Design review: a nanobody against a YlxR domain-containing protein

A glutamate on one of the target's helices is the most distinctive residue of this site, with the starting nanobody gathering charged, polar and aliphatic side chains around it. The target is a YlxR domain-containing protein from Chloroflexota. All structures and binding outcomes here are computed predictions, not measurements.

Target sequence: MMSPKHIPLRTCVQCRQVKPKRELVRVVRSPQGTVEVDERGKAAGRGAYLCRNRVCWERALAGDRLGHALEIKISATDRERLAEYSCRFPAVEQEPADREKGERAAALAES

Starting nanobody: DVQLQASGGGSVQAGGSLRLSCVASQNVFYRILMGWYRQVPGSQRERVALIMGSYTEYAGSVEGRFTISRDNAKNSIYLQMNNLKPEDSAVYYCRAIGSRSYWGQGTQVTVSS

Predicted structure:
Amino acid sequence: MMSPKHIPLRTCVQCRQVKPKRELVRVVRSPQGTVEVDERGKAAGRGAYLCRNRVCWERALAGDRLGHALEIKISATDRERLAEYSCRFPAVEQEPADREKGERAAALAES
Amino acid sequence: DVQLQASGGGSVQAGGSLRLSCVASQNVFYRILMGWYRQVPGSQRERVALIMGSYTEYAGSVEGRFTISRDNAKNSIYLQMNNLKPEDSAVYYCRAIGSRSYWGQGTQVTVSS
Repeated sequence: MMSPKHIPLRTCVQCRQVKPKRELVRVVRSPQGTVEVDERGKAAGRGAYLCRNRVCWERALAGDRLGHALEIKISATDRERLAEYSCRFPAVEQEPADREKGERAAALAES
Repeated sequence: DVQLQASGGGSVQAGGSLRLSCVASQNVFYRILMGWYRQVPGSQRERVALIMGSYTEYAGSVEGRFTISRDNAKNSIYLQMNNLKPEDSAVYYCRAIGSRSYWGQGTQVTVSS
């Protein structure tokens, strides 16, 4: 028997937001140890998800969270390929609203 | 379009130092992946160093001798090359990875024995 239909959710490894899987990109460590984009979500290997926006990708490629989640040091060659891929996403600020929300939350915490 | 201009090459004796500079046009995104590459005639360009935010990486042959850095106010990246060896002689290119790869013109580095 099929379960009731629901929208699968995943967490972005960089910003930690939970989103519908279709709004994220799966990045996979293949059995051969390469790190690559898995557009279909079906490639074998350990995976992590990133938002479809430039800021999450820039931070992920400049930092350690993606490699840590995949349990591998991402090679320079793979990092170059991933950086090229990320340029397809718009270079918009991720969240002016997130900044406002964070500022208001901090103010509430102080009161 | 992004334009990259590399400079600072020259001739130096083995053991010496040089500092390469790469200035980008005002349309370069400061947080994109950038790097230095080098090429000896008849060979493929090889990656020397990469920088993106706090991430840096070096070819094994230059690690501990070369340092890549970025100055966002000057829209520039640099390569400090210390303890130079004859094997470091090459044309050096800077690269920025944006919507496509952008390459600077090369700057010649010659290290004499």

Numbering runs sequentially along each chain, without an antibody scheme. The glutamate is target E80. It forms salt bridges with binder R47 and R95, hydrogen-bonds to binder Y37, and lies against binder L33 and I97, which also cover target A83. The binder's CDR2 rests on target E58, L61, A62, A76 and R79. Each mutant is made from, and compared with, the best design so far, called the baseline.

With L33->V, I97->N and S101->E, the complex is predicted to be far looser than with the baseline. Binder L33 and I97 normally cover target E80 and A83, while S101 grazes target E84. The mutant has no reliable pose. Less hydrocarbon over the helix and a new acid near E84 are both plausible causes.

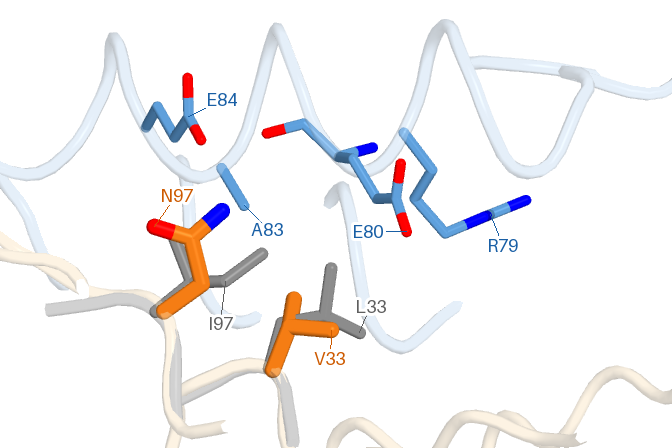
L33->V and I97->N overlaid on the earlier pose near target E80, A83 and E84, with old side chains gray, new ones orange and target residues blue. These views use one predicted model apiece and draw its polar contacts as dashes; the text follows the consensus of the predictions, so the two can differ.

The M52->I mutant is modelled as binding the target better. This CDR2 methionine lies against target E58, L61 and A62; isoleucine keeps the latter two and reaches R79. The pose shifts, bringing binder I32 onto target R54 and A83, while binder Y55 loses its hydrogen bond to R79. A compact, branched side chain may seat the loop more comfortably on this nonpolar patch. This mutant becomes the baseline.

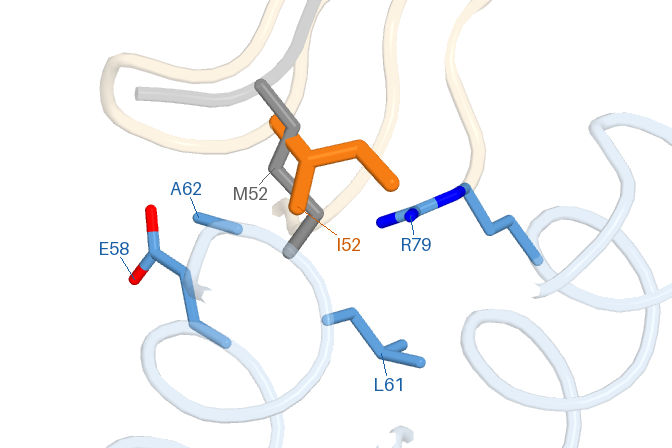
M52->I with target E58, L61, A62 and R79.

The Y55->W mutant is predicted to bind less tightly than the baseline. Both rings, in CDR2, rest on target A62 and R79, and binder Y37 gains contact with target E80. These contacts do not explain the loss. Tyrosine stays.

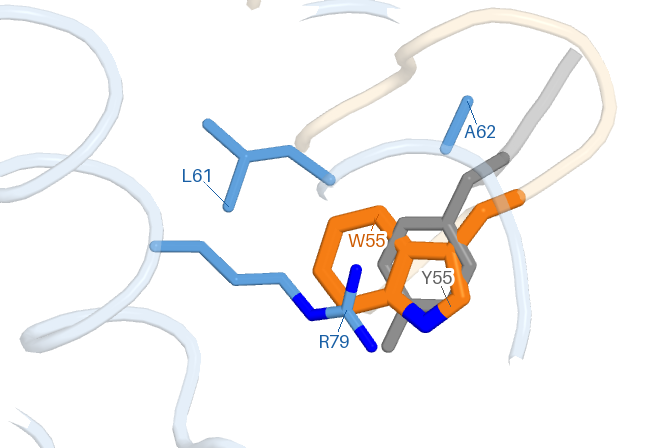
Y55->W with target L61, A62 and R79.

The expectation is that S54->T leaves binding unchanged. The CDR2 serine only brushes target A62, and threonine has no lasting contact. Binder I32 comes off target A83 at no evident cost. The baseline is kept.

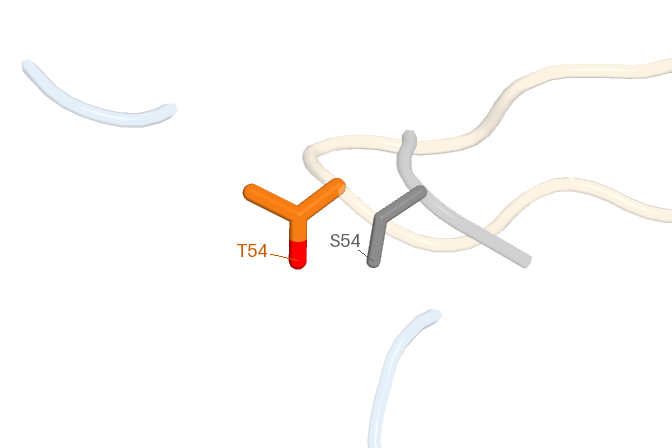
S54->T, with no target residue near enough to draw.

The complex bearing L33->R is computed to be much looser than the baseline's. The CDR1 leucine sits against target E80 and A83, and with arginine no dependable pose emerges. A nearby glutamate might seem to invite a positive charge, but E80 already has binder R47 and R95 as partners. The position probably needs a modest nonpolar group, with little room for a long charged one.

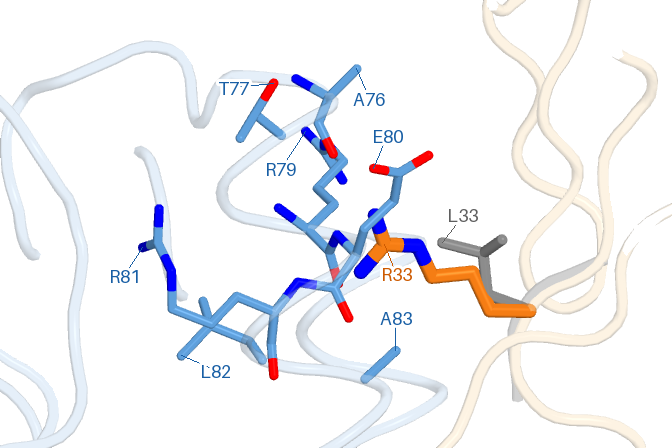
L33->R overlaid on the earlier pose near target R79, E80 and A83.

The mutant combining Y55->W, I97->L and G98->N is predicted to bind better. The tryptophan adds target A76 to the tyrosine's contacts with A62 and R79. In CDR3, leucine keeps target A83 and E84 and trades E80 for C87. Asparagine hydrogen-bonds to target R54, where glycine only skimmed C87. Binder L50 moves from target A76 to E80. Since Y55->W alone is unfavorable, the gain plausibly comes from CDR3 or from the combination. All three replacements enter the baseline.

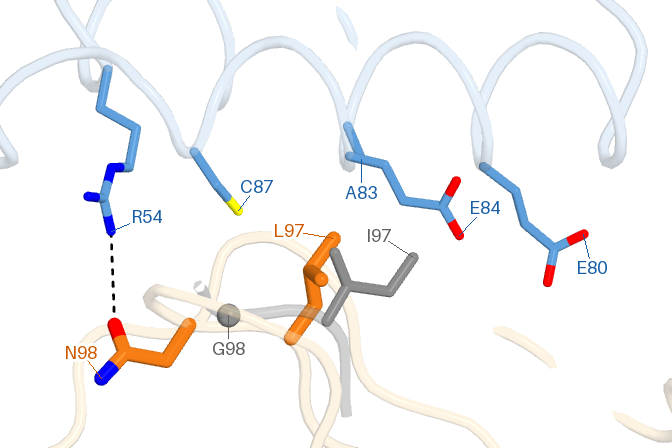
I97->L and G98->N with target R54, A83, E84 and C87.

With Y30->R, M34->L and G53->V, the binder is predicted to hold the target less tightly. Position 30 goes from grazing target R54 and E58 to a salt bridge with target D98, and position 34 has no stable contact either way. Valine presses on target L61 and A62, which binder I52 leaves for E80 as the pose shifts. Binder S54 and W55 gain hydrogen bonds to the target backbone, but these apparently fail to pay for the rearrangement.

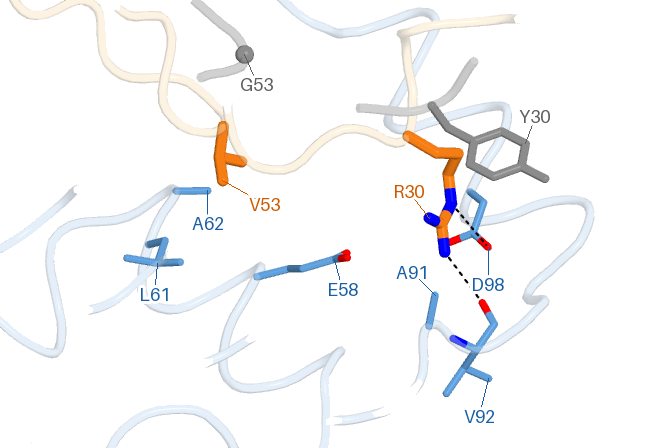
Y30->R and G53->V near target L61, A62 and D98, with the old binder overlaid on the new pose.

Together, L50->S, G53->N and R95->S are expected to weaken binding. The binder adopts a different pose. Position 50 leaves target E80 and hydrogen-bonds to the backbone of A62, while position 53 exchanges a light touch on A62 for one on target E58. Serine at 95 forfeits the salt bridges to target E80 and E84. Losing that charge pairing is a reasonable suspect, though it is not isolated.

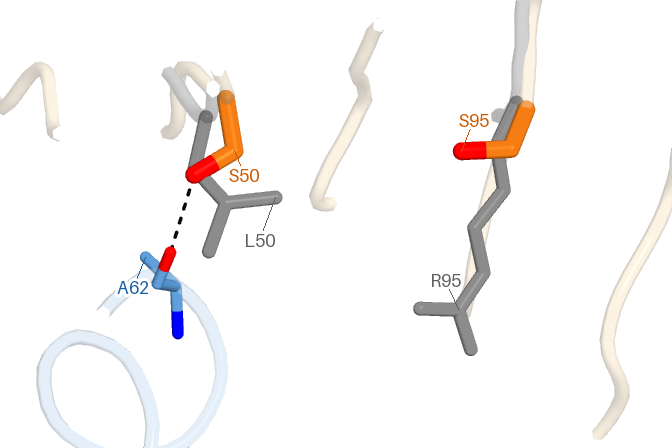
L50->S and R95->S with target A62, the old binder overlaid on the new pose.

The modelled complex with I32->P, L97->I and N98->W is likely looser than the baseline's. Proline gives up the isoleucine's contacts with target W57, E58 and A83, and isoleucine at 97 misses target C87. Tryptophan at 98 still hydrogen-bonds to target R54, through the backbone. The pose shifts, and reduced nonpolar coverage may account for the decline.

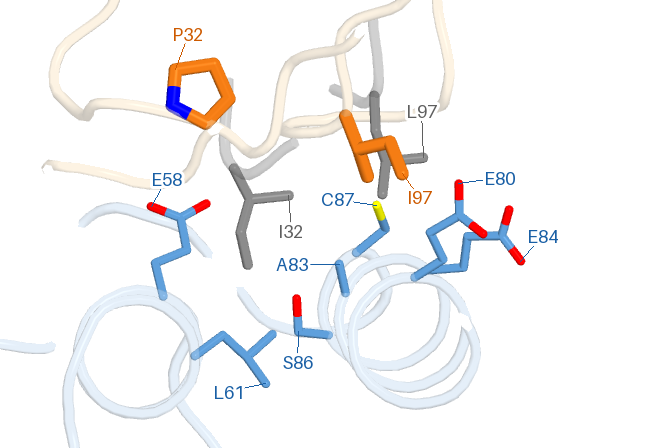
I32->P and L97->I with target E58, A83, E84 and C87.

The G53->V mutant is expected to bind worse. Glycine hardly meets target A62, whereas valine lies against both E58 and A62. More contact is therefore no guarantee of improvement: the CDR2 turn may need glycine's backbone freedom, or lack space for a side chain. Glycine stays.

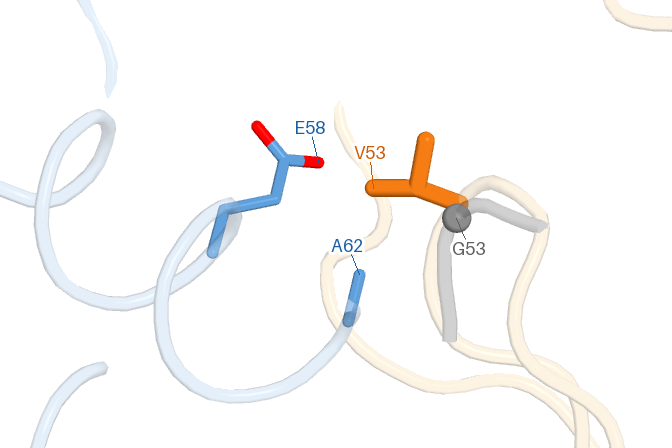
G53->V with target E58 and A62.

On the current baseline, S54->T is predicted to bind about as tightly. Serine and threonine both just skim target A62, so the extra methyl seems to have little to act on. Serine is retained.

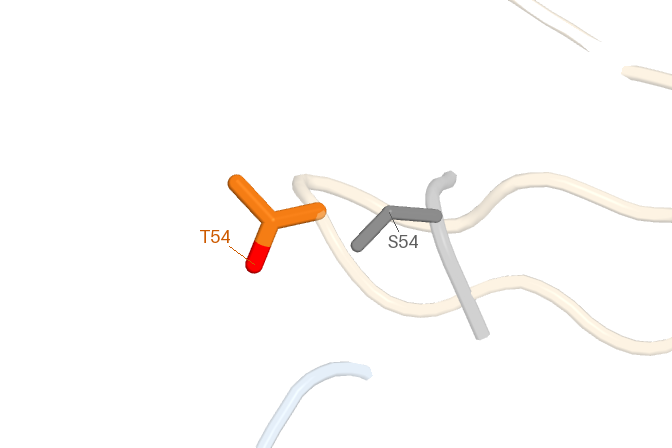
S54->T, with no target residue within drawing range.

F29->R, I32->F and W55->Y together are expected to leave binding unchanged. Neither residue at 29 engages the target steadily. Phenylalanine at 32 keeps target E58 and A83 but loses W57, and binder L33 comes off A83. Tyrosine at 55 gives up target A76 and hydrogen-bonds to R79. Tryptophan thus looks dispensable in this context, but the baseline stands.

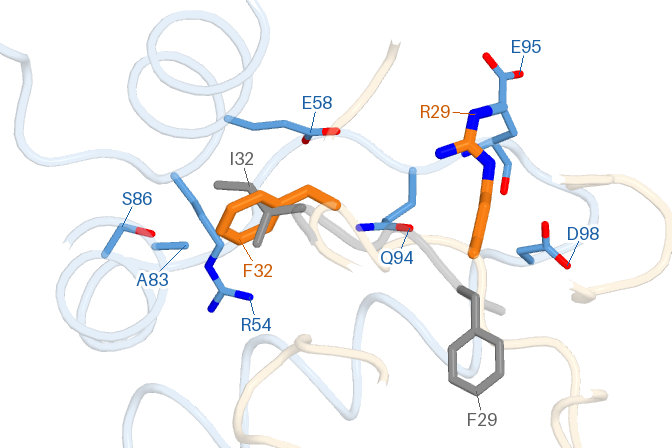
F29->R and I32->F with target R54, E58, A83 and S86, the old binder overlaid on the new pose.

The complex carrying L33->P, G53->E and E57->V is predicted to be far looser. In the baseline these binder positions meet target E80 and A83, A62, and A76, respectively. No credible pose remains to inspect. Losing the leucine and placing an acid near target E58 could each contribute.

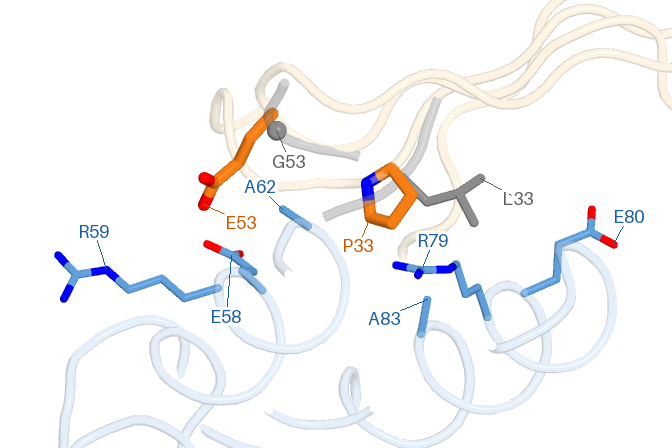
L33->P and G53->E overlaid on the earlier pose near target E58, A62, E80 and A83.

The I32->Y mutant is computed to bind about equally. Tyrosine keeps target E58 and A83, exchanges W57 for R54, and hydrogen-bonds to target S86. The new bond brings no evident advantage, perhaps because it replaces one with water. Isoleucine stays.

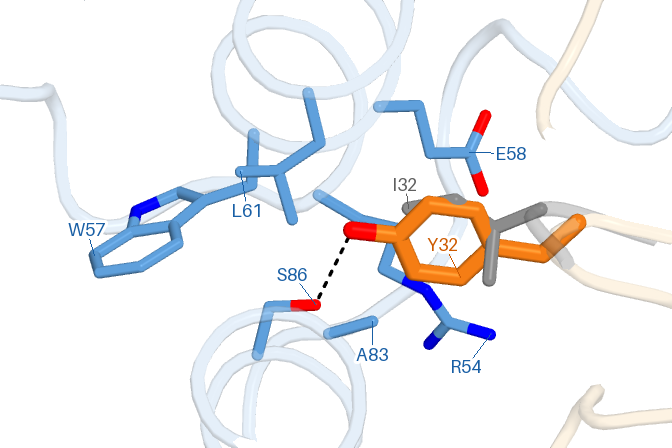
I32->Y with target R54, W57, E58, A83 and S86, the old binder overlaid on the new pose.

The mutant with L33->P, S54->G and E57->G is predicted to bind less tightly. Proline keeps target A83 and reaches C87 but leaves E80. Position 54 remains marginal, and glycine at 57 loses target A76. Binder I32 comes off target E58 and A83, and binder L97 moves from A83 to E80. Proline at 33 can evidently support a pose, though the packing around it seems poorer.

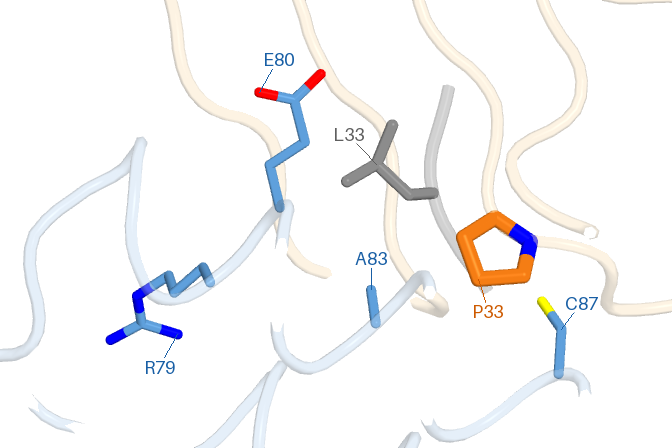
L33->P with target R79, E80, A83 and C87.

The expectation for I32->F is unchanged binding. The ring keeps target E58 and A83 and swaps W57 for L61, while binder L33 loses A83. Position 32 appears to accept either a branched or an aromatic side chain. The baseline is kept.

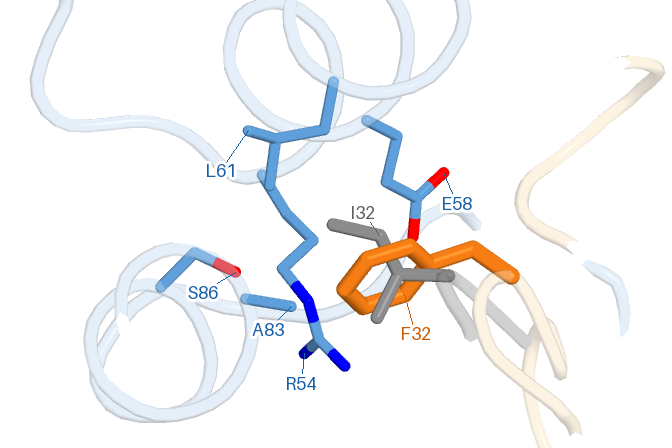
I32->F with target E58, L61 and A83, the old binder overlaid on the new pose.

With R95->W, L97->I and S99->H in CDR3, the complex is modelled as much looser. Tryptophan rests on target E80 but cannot replace the salt bridges to E80 and E84. Isoleucine retains only E84, losing target A83 and C87, and histidine, like serine, makes only glancing contact. Binder I32 also leaves target E58 and A83. Charge pairing and nonpolar cover disappear together, which may explain the size of the drop.

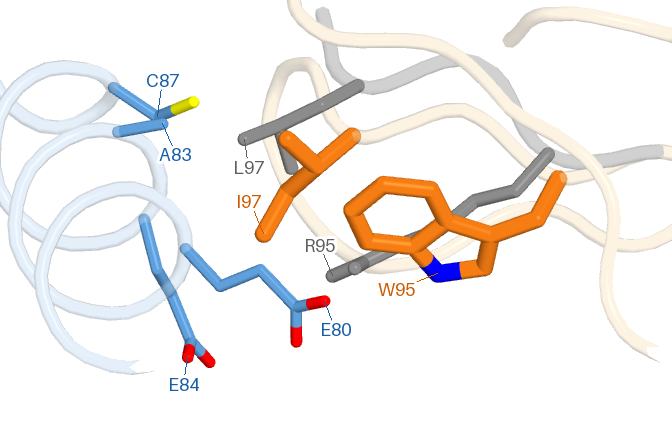
R95->W and L97->I with target E80, A83, E84 and C87, the old binder overlaid on the new pose.

The mutant combining R31->Y, L33->K and E57->F is expected to bind far worse. Originally binder R31 brushes target E58, L33 covers E80 and A83, and E57 rests on A76. The mutant finds no trustworthy pose. Lysine at 33 recalls the result with arginine there, although the other replacements may contribute.

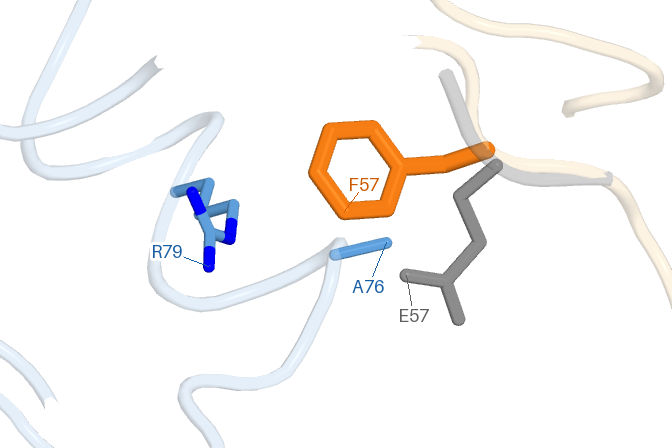
E57->F overlaid on the earlier pose near target A76 and R79.

With I32->T, S54->F and W55->D, the binder is predicted to bind far less tightly. Threonine loses target W57, E58 and A83, and phenylalanine finds no steady partner. Aspartate abandons target A62, A76 and R79 for a salt bridge with K73. The pose shifts, pulling binder L33 off A83 and I52 off target L61. The new ion pair seems a poor exchange for so much packing.

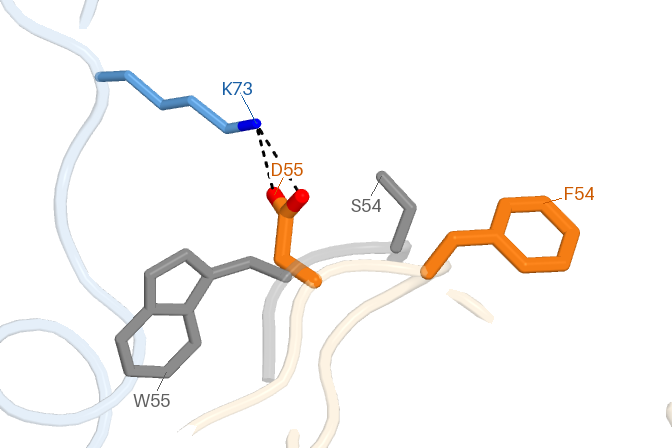
S54->F and W55->D with target K73, the old binder overlaid on the new pose.

The best design overall carries M52->I, Y55->W, I97->L and G98->N. It is predicted to bind far better than the start, with moderate confidence in the modelled interface.

Final nanobody: DVQLQASGGGSVQAGGSLRLSCVASQNVFYRILMGWYRQVPGSQRERVALIIGSWTEYAGSVEGRFTISRDNAKNSIYLQMNNLKPEDSAVYYCRALNSRSYWGQGTQVTVSS

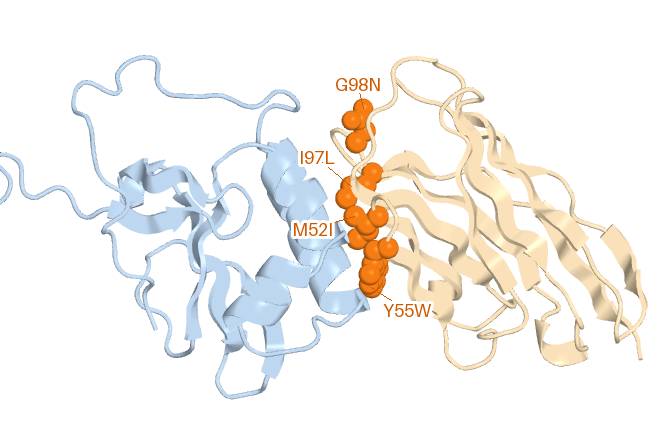
The final complex, with the target pale blue, the binder pale orange and side chains that differ from the start as orange spheres.

The predictions favor a binder that pairs the target's acids and covers the nonpolar helix surface beside them. Binder R95 bridges target E80 and E84, with framework R47 and Y37 also holding E80. R95 is only replaced alongside other residues and the framework pair is never varied, so their importance is inferred. Around target A83, the favored arrangement is leucine at binder 33, isoleucine or an aromatic at 32, and leucine at 97 reaching target C87, accompanied by asparagine at 98 bonding to target R54. Target L61 and A62 suit isoleucine at binder 52, next to glycine at 53. An aromatic at 55 covers target A62 and R79, with no clear case for tryptophan over tyrosine, and 54 takes serine or threonine equally.

The predictions argue against a long positive side chain at binder 33, added bulk at 53, and combinations that remove R95 or strip nonpolar cover from the helices. New salt bridges at the periphery, to target K73 or D98, do not rescue mutants that disturb the central packing.